An antibody Fv against a Streptomyces DUF6233 domain-containing protein

The starting design is an antibody Fv that sits across a loop, neighbouring strands and a helix of its target, a DUF6233 domain-containing protein from Streptomyces. All structures and binding outcomes here are computed predictions, not measurements.

Target: MNESLAEQIARHRAVVGWLEWQLGQTREALARLEQQEAVATARRPALRVPDWKLEVHRTGYGPRPFRVHAGHCPDGHGKEITRQEALRLLADGIEACPFCGPDRELRIDGAS

Starting design: VH: QITLKESGPTLVKPTQTLTLTCTVSGFSLTSYSVHWIRQPPGKALEWLGVIDSDGEPRYNAAFMSRLTITKDNSKNQVVLTMNNMDPVDTATYYCARTNTDITEFDYWGQGTLVTVSS VL: DIQMTQSPSSLSASVGDRVTITCKASQDVYFFVAWYQQKPGKAPKLLIYDADDRFTGVPDRFSGSGYGTDFTFTISSLQPEDIATYFCQQSFYRPWTFGQGTKLEIK

Here is the predicted structure of the unmutated complex.
């Protein structure tokens, strides 16, 4: 026998390590390409402006809803929400943005 | 590369105190909160508590009487201490951080199984 | 504490099938629900946050939806590597709470 069991184990461990590294590199490259595609899609002109947005303050203790905005609001950043979600948030006491006035728009839309 | 790793004893006797250390790499404990979560065998994950970037701990009320979380920013270590261990506390213990943008657990340690048995 | 109730508890499906798992919160958590994949002996991996946003690097066959109390997680075309247990988690109320899990098996 030209190679000990310990040497065989070490050689196989080295191959496992190399394969794991190769897999990681490929996954990382794929994730970067997918992220590049997502960024390119997000930058396309004519993507829909959402009707409503929720501004969320996020901390290590979790998220906190802060303000409801109309989708066109230049000061509003946040997650797209539906009309029904916006109404629920306002009913729960979440502040309507004083500048874009989503509560006024929602009441007009809801008058039907 | 962001990593978290739990270390400490794997066997504890009833009534003893468990101490686990989470060693982090690739991020600063002054910028991220680190949480402790456990998973009893075959059961749901349970959130135990958090220590924030400023060093302020918060605990699940169910455990707060016997749970202490501390950290040492310079050693990149977060320490869980749980007193008066009982066999029902047998679980895999994880440390995890919250992502500052999405506030969900984006990186977890491998976990360490702690068995509480006579 | 907010209870997160998943169904089904276990599910068996074939490669290529569409798989749907549901999660119900005992109180309104808005959209603050995450979904995790956990393989045996490993830590959970984040797949979905804010009910319907995929985490970085997550394949697009994984998706989520829901608002309020009713949440759905979907795998559009099941792959062999998707064998795992899947959990929902709410992040709005303290303590953060997790669903019991759904064990997914391949037929």
């Amino acid at each position: 026998m030209n190679e000990s069991l310990a040497e065989q184990i070490a050689r196989h461990r080295a191959v496992v390590g190399w394969l794991e590294w190769q897999l990681g590199q490929t996954r990382e490259a794929l994730a970067r390409l997918e992220q590049q595609e997502a960024v390119a899609t997000a930058r396309r002109p004519a993507l829909r402006v959402p009707d409503w947005k929720l501004e969320v303050h996020r901390t290590g203790y979790g998220p906190r809803p802060f303000r409801v905005h109309a989708g066109h609001c230049p000061d509003g950043h946040g997650k797209e929400i539906t009309r029904q979600e916006a109404l629920r948030l306002l009913a729960d006491g979440i502040e309507a943005c004083p500048f874009c006035g989503p509560d006024r728009e929602l009441r007009i839309d809801g008058a039907s | 590369q962001i990593t978290l790793k739990e270390s400490g004893p794997t066997l504890v006797k009833p009534t003893q105190t468990l101490t686990l250390t989470c060693t982090v790499s690739g991020f600063s404990l002054t910028s991220y909160s680190v949480h402790w979560i456990r998973q009893p065998p075959g059961k749901a994950l349970e959130w135990l508590g958090v220590i924030d970037s400023d060093g302020e701990p918060r605990y699940n009320a169910a455990f707060m009487s016997r749970l202490t979380i501390t950290k040492d920013n310079s050693k990149n270590q977060v320490v869980l201490t749980m007193n008066n261990m009982d066999p029902v506390d047998t679980a895999t213990y994880y440390c995890a951080r919250t992502n500052t943008d999405i506030t969900e657990f984006d990186y977890w340690g491998q976990g360490t199984l702690v068995t509480v048995s006579s | 504490d907010i209870q997160m109730t998943q169904s089904p508890s276990s599910l068996s499906a074939s490669v290529g099938d569409r798989v749907t798992i549901t999660c119900k919160a005992s109180q309104d958590v808005y959209f603050f629900v995450a979904w995790y994949q956990q393989k045996p002996g490993k830590a959970p991996k984040l797949l979905i946050y804010d009910a319907d946003d995929r985490f970085t690097g997550v394949p697009d066959r994984f998706s989520g939806s829901g608002y309020g109390t009713d949440f759905t997680f979907t795998i559009s075309s099941l792959q062999p590597e998707d064998i795992a247990t899947y959990f929902c988690q709410q992040s709005f109320y303290r303590p953060w709470t997790f669903g019991q899990g759904t064990k997914l098996e391949i037929k």

Numbering runs sequentially along each chain. Binder residues are marked heavy or light, and all others are the target's.

The heavy chain gathers around the target's Gly60–Tyr61 loop and reaches Arg58. Light Tyr30, Phe31 and Phe32 cover a largely hydrophobic surface, while light-chain aspartates form salt bridges with the target's Arg58, Lys79 and Arg88. This design is the first lead.

Problem. Heavy Arg58, in CDR-H2, rests against Tyr61. Does heavy R58K reduce affinity for the target?

Solution. No, predicted affinity seems steady, and the lead stays. Lysine also lies against the ring, so either long, positive side chain appears to serve, although heavy Thr103 leaves Thr59 and light Arg94 loses its hydrogen bond to Tyr61.

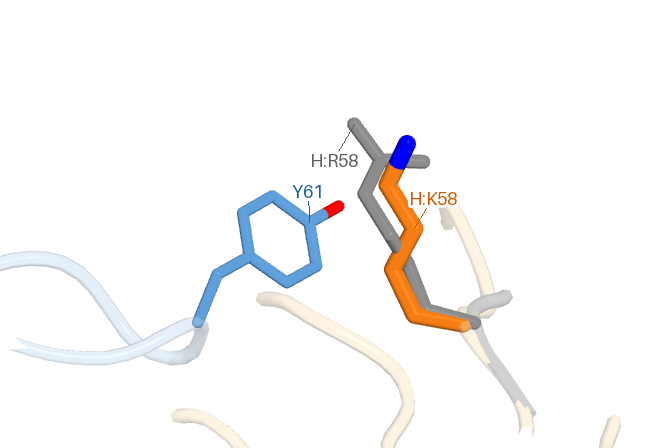
Heavy R58K beside Tyr61, with the old side chain overlaid in gray, the new one in orange and the target in blue. Only one of the repeated predictions is pictured each time, with dashes for its possible hydrogen bonds; some don't hold up in repeat predictions, and the text doesn't count them.

Problem. Light Phe31, in CDR-L1, nestles against Leu54, Lys79 and Ile81. What does light F31W do to affinity?

Solution. It lowers predicted affinity sharply. The mutant cannot be placed reliably on the target, perhaps because this patch has no room for tryptophan's larger ring system.

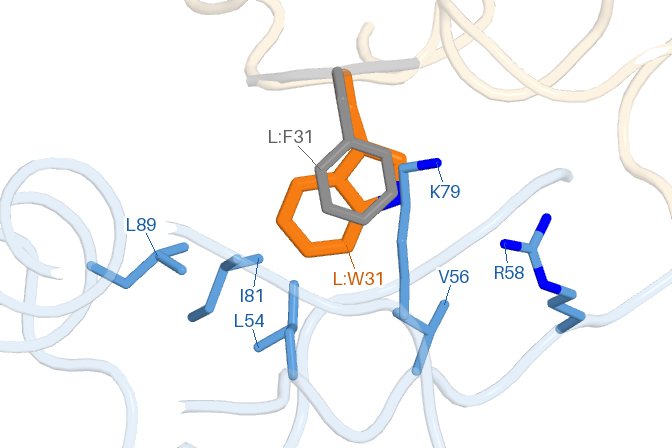
Light F31W laid onto the earlier pose, near Leu54, Lys79 and Ile81.

Problem. Light Phe92, in CDR-L3, touches Pro65. If we introduce light F92L, does binding go down?

Solution. No, predicted binding goes up, and this mutant becomes the current lead. Leucine keeps the Pro65 contact, and light Tyr30 now reaches that proline too. The smaller hydrophobic side chain may let both fit around it.

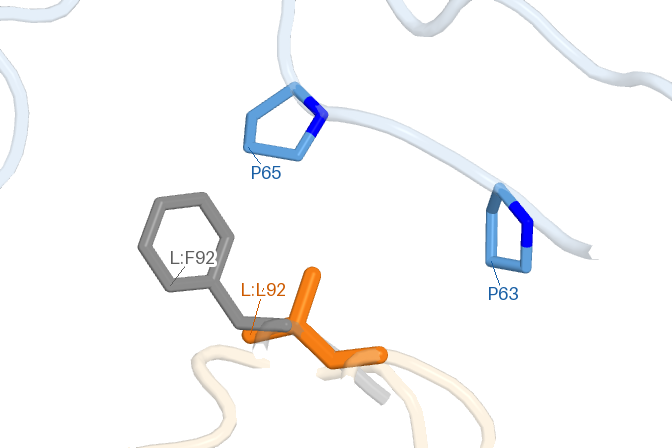
Light F92L beside Pro63 and Pro65.

Problem. Heavy Ile102, in CDR-H3, hydrogen-bonds through its backbone to the target's Arg58. Report the expected outcome of heavy I102F relative to the current lead.

Solution. Binding is likely impaired. Phenylalanine finds no lasting contact, and neighbouring heavy Thr103 loses hold of the target's Arg58 and Thr59. Isoleucine may support the loop shape these interactions need.

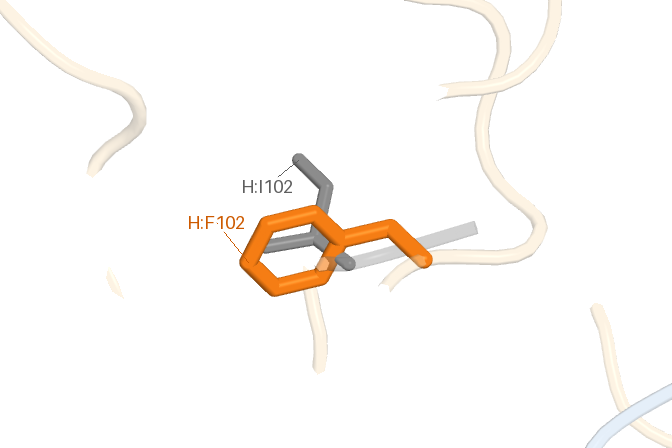
Heavy I102F, with the old binder laid onto the new pose.

Problem. Heavy Asp52, in CDR-H2, lies against Tyr61 and hydrogen-bonds to it. Summarise the binding consequence of heavy D52Y.

Solution. Greatly reduced binding is predicted, and no convincing bound arrangement emerges. A bulky ring replacing the short carboxylate probably crowds the target loop and disrupts hydrogen bonding.

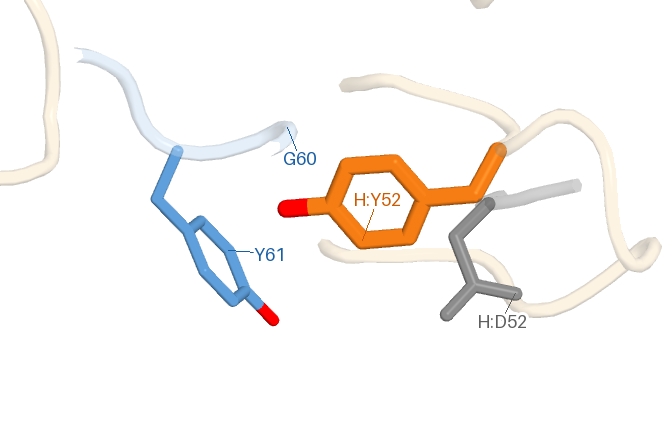
Heavy D52Y beside Gly60 and Tyr61.

Problem. Heavy Ser33, in CDR-H1, touches Gly60, and heavy Arg58 touches Tyr61. Does heavy S33A/R58K reduce affinity?

Solution. No, modelled affinity increases, and both substitutions join the lead. Both positions keep their partners. Heavy Asp52 shifts its hydrogen bond from Tyr61 to the Gly60 backbone, while heavy Asp54 now touches and hydrogen-bonds to Tyr61. This rearrangement may explain the gain. Lysine alone is neutral in the starting design, but alanine is untested alone, so the effect could require both.

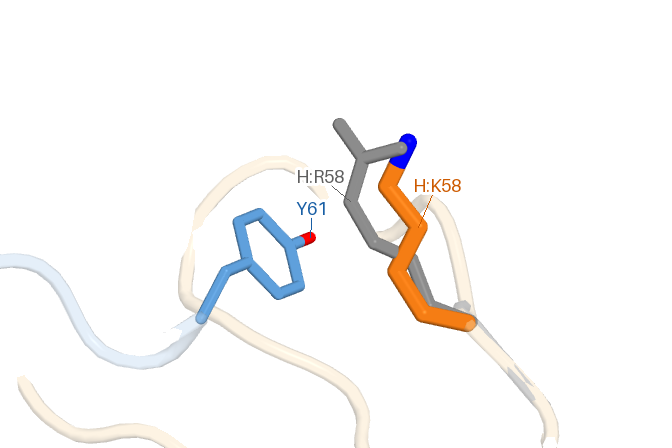
The heavy R58K substitution beside Tyr61.

Problem. Light Arg54, in CDR-L2, has no regular partner on the target. What does light R54Y do to affinity?

Solution. Nothing meaningful; predicted affinity holds steady, and the lead is unchanged. The tyrosine meets Arg43, as does the backbone of light Pro59, and light Phe31 reaches Val56. Heavy Asp54 loses its packing against Tyr61, which may offset these additions.

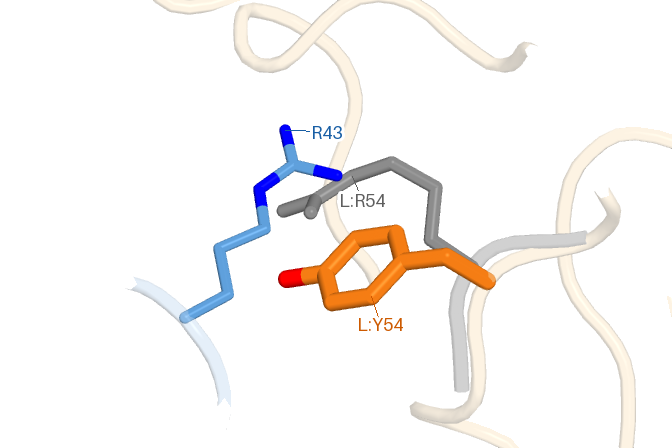
Light R54Y beside Arg43, with the old binder overlaid.

Problem. The backbone of heavy Asp101, in CDR-H3, hydrogen-bonds to the target's Arg58. If we introduce heavy D101S, does binding go down?

Solution. No, computed binding holds steady, and the lead keeps aspartate. Serine only grazes the arginine, suggesting that neither this bond nor the negative charge is essential.

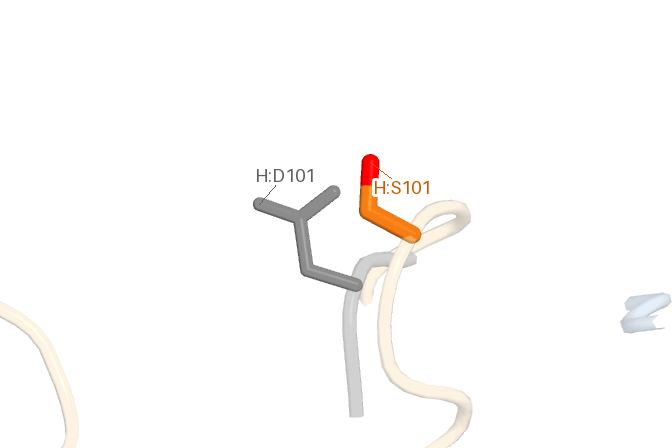
Close-up of heavy D101S.

Problem. In CDR-L1, light Phe31 covers Leu54, Lys79 and Ile81, while light Phe32 covers Val56, Pro63 and Pro65. Report the expected outcome of light F31L/F32L relative to the current lead.

Solution. Binding is likely to be severely impaired, and the mutant has no dependable placement. Leucines, though hydrophobic, probably cannot cover this surface as the flat rings do. The loss cannot be assigned to either substitution alone.

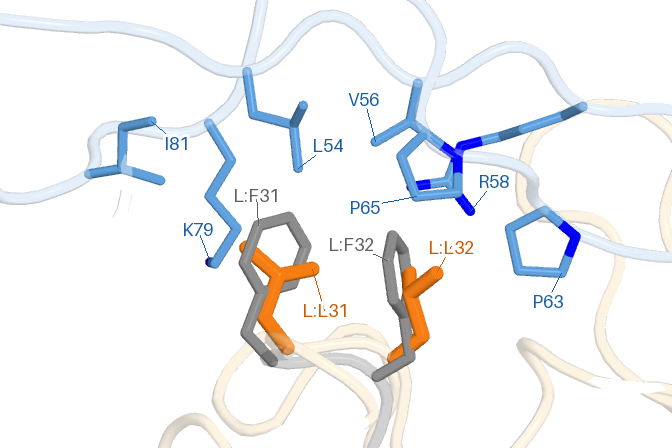
Light F31L/F32L among Leu54, Val56, Pro63, Pro65, Lys79 and Ile81.

Problem. Heavy Asp54, in CDR-H2, touches and hydrogen-bonds to Tyr61. Summarise the binding consequence of heavy D54E.

Solution. Reduced binding is predicted. Glutamate makes no persistent contact, and heavy Asp52 switches its hydrogen bond from Gly60 back to Tyr61. Since the charge is unchanged, the extra length is the likely cause.

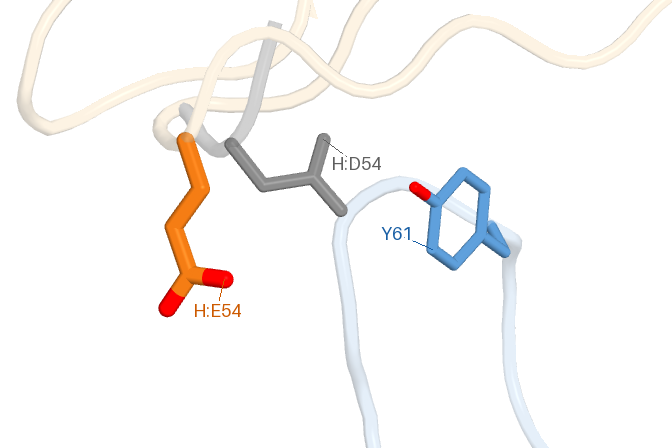
Heavy D54E beside Tyr61.

Problem. Heavy Ile102 offers its backbone to the target's Arg58. Does heavy I102E reduce affinity?

Solution. Yes, predicted affinity falls steeply. Despite its opposite charge, glutamate scarcely reaches the arginine. Heavy Asp54 also leaves Tyr61, and heavy Asp52 trades its Gly60 hydrogen bond for one to Tyr61. As with phenylalanine, losing the branched isoleucine may unsettle CDR-H3.

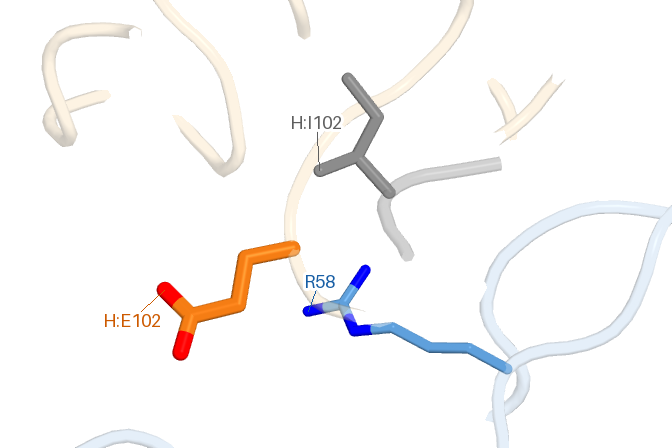
Heavy I102E beside the target's Arg58.

Problem. Light Trp96, in CDR-L3, rests on Gly62. What does light W96M do to affinity?

Solution. Predicted affinity holds steady, and the lead keeps tryptophan. Methionine only brushes Tyr61 and Gly62, and heavy Asp52 and Asp54 lose contacts with the loop. New ones may compensate: heavy Thr98 with the Gly60 backbone, light Phe31 with Val56, and light Ser91 with Pro63.

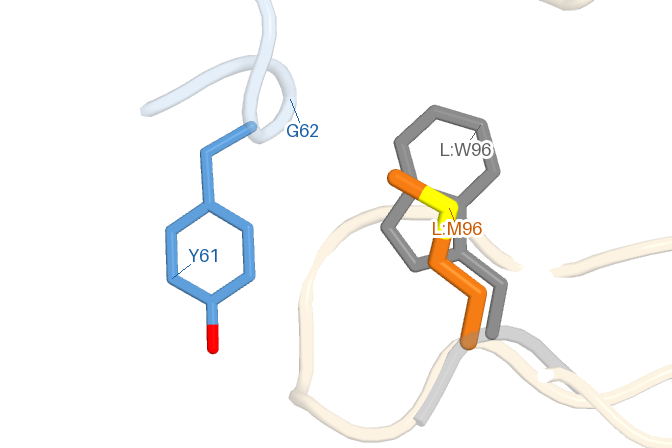
Light W96M beside Tyr61 and Gly62.

Problem. Light Phe32 sits against Val56, Pro63 and Pro65. If we introduce light F32W, does binding go down?

Solution. Yes, predicted binding drops sharply, leaving the bound position uncertain. Tryptophan is aromatic too, but is probably too large for the space by the prolines.

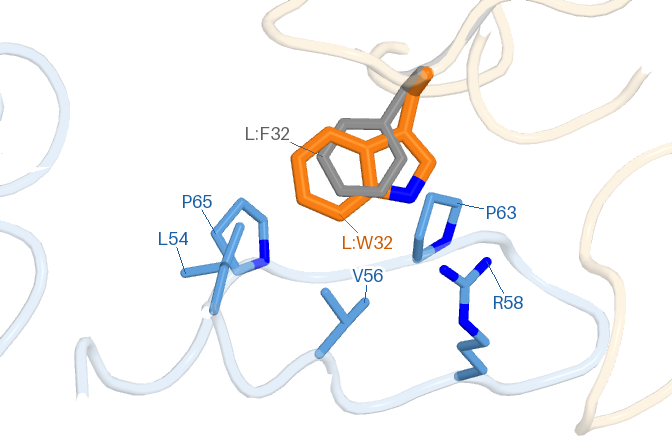
Light F32W laid onto the earlier pose, near Val56, Pro63 and Pro65.

Problem. Light Leu92 contacts Pro65. Report the expected outcome of light L92V relative to the current lead.

Solution. Binding is likely impaired. Valine merely skims Pro63 and Pro65. Light Ser91 gains contact with Pro63, but heavy Asp54 loosens from Tyr61 and light Asp50 loses a hydrogen bond to Lys79. Valine seems too short here, and phenylalanine too bulky.

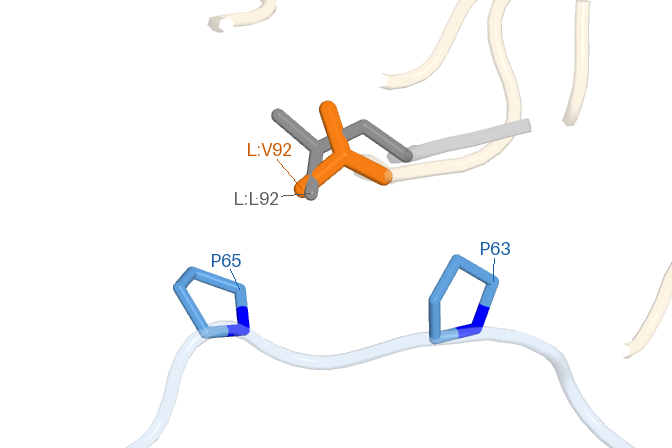
Light L92V beside Pro63 and Pro65.

Problem. Light Ser91, in CDR-L3, makes glancing contact with Pro63. Summarise the binding consequence of light S91N.

Solution. Enhanced binding is predicted, and this mutant takes the lead. Asparagine and heavy Thr103 both settle against Pro63, and the backbone of heavy Asp52 hydrogen-bonds to Tyr61. Fuller coverage of the proline may outweigh the packing lost by heavy Thr103 on the target's Arg58 and by light Trp96 on Gly62.

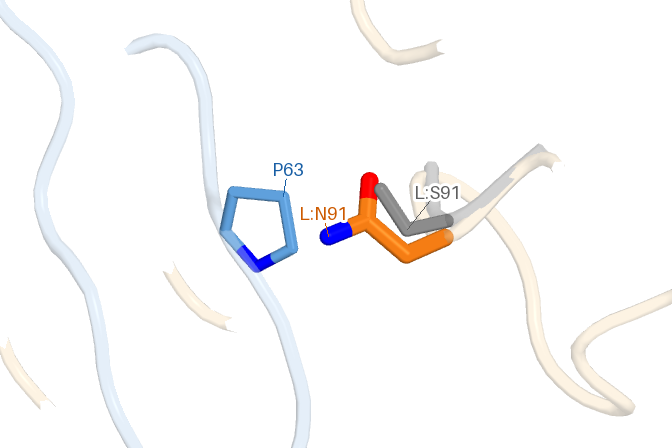
Light S91N beside Pro63.

The best design overall carries heavy S33A/R58K and light S91N/F92L. It is predicted to bind far better than the start, with moderate confidence in its modelled interface.

Final design: VH: QITLKESGPTLVKPTQTLTLTCTVSGFSLTSYAVHWIRQPPGKALEWLGVIDSDGEPKYNAAFMSRLTITKDNSKNQVVLTMNNMDPVDTATYYCARTNTDITEFDYWGQGTLVTVSS VL: DIQMTQSPSSLSASVGDRVTITCKASQDVYFFVAWYQQKPGKAPKLLIYDADDRFTGVPDRFSGSGYGTDFTFTISSLQPEDIATYFCQQNLYRPWTFGQGTKLEIK

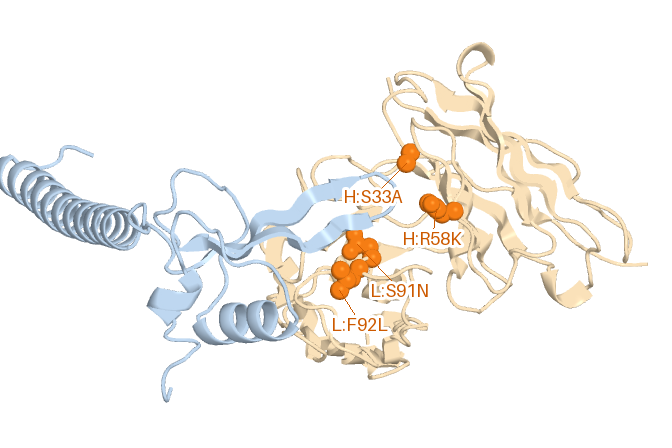
The final complex, with the target pale blue, the binder pale orange and side chains that differ from the start as orange spheres.

The predictions favor a closely sized fit on the target's hydrophobic surface: phenylalanine at light 31 and 32, asparagine at light 91 and leucine at light 92. Around Gly60 and Tyr61, they favor short aspartates at heavy 52 and 54, with heavy Ala33 and Lys58 together. Beside the target's Arg58, they favor heavy Ile102. Light Asp28, Asp50, Asp52 and Asp53 supply salt bridges, though their importance is untested. Heavy 101, light 54 and light 96 tolerate the substitutions tried.

The changes to avoid, on these predictions, are tryptophan at light 31 or 32, leucine at both, valine at light 92, tyrosine at heavy 52, glutamate at heavy 54, and phenylalanine or glutamate at heavy 102.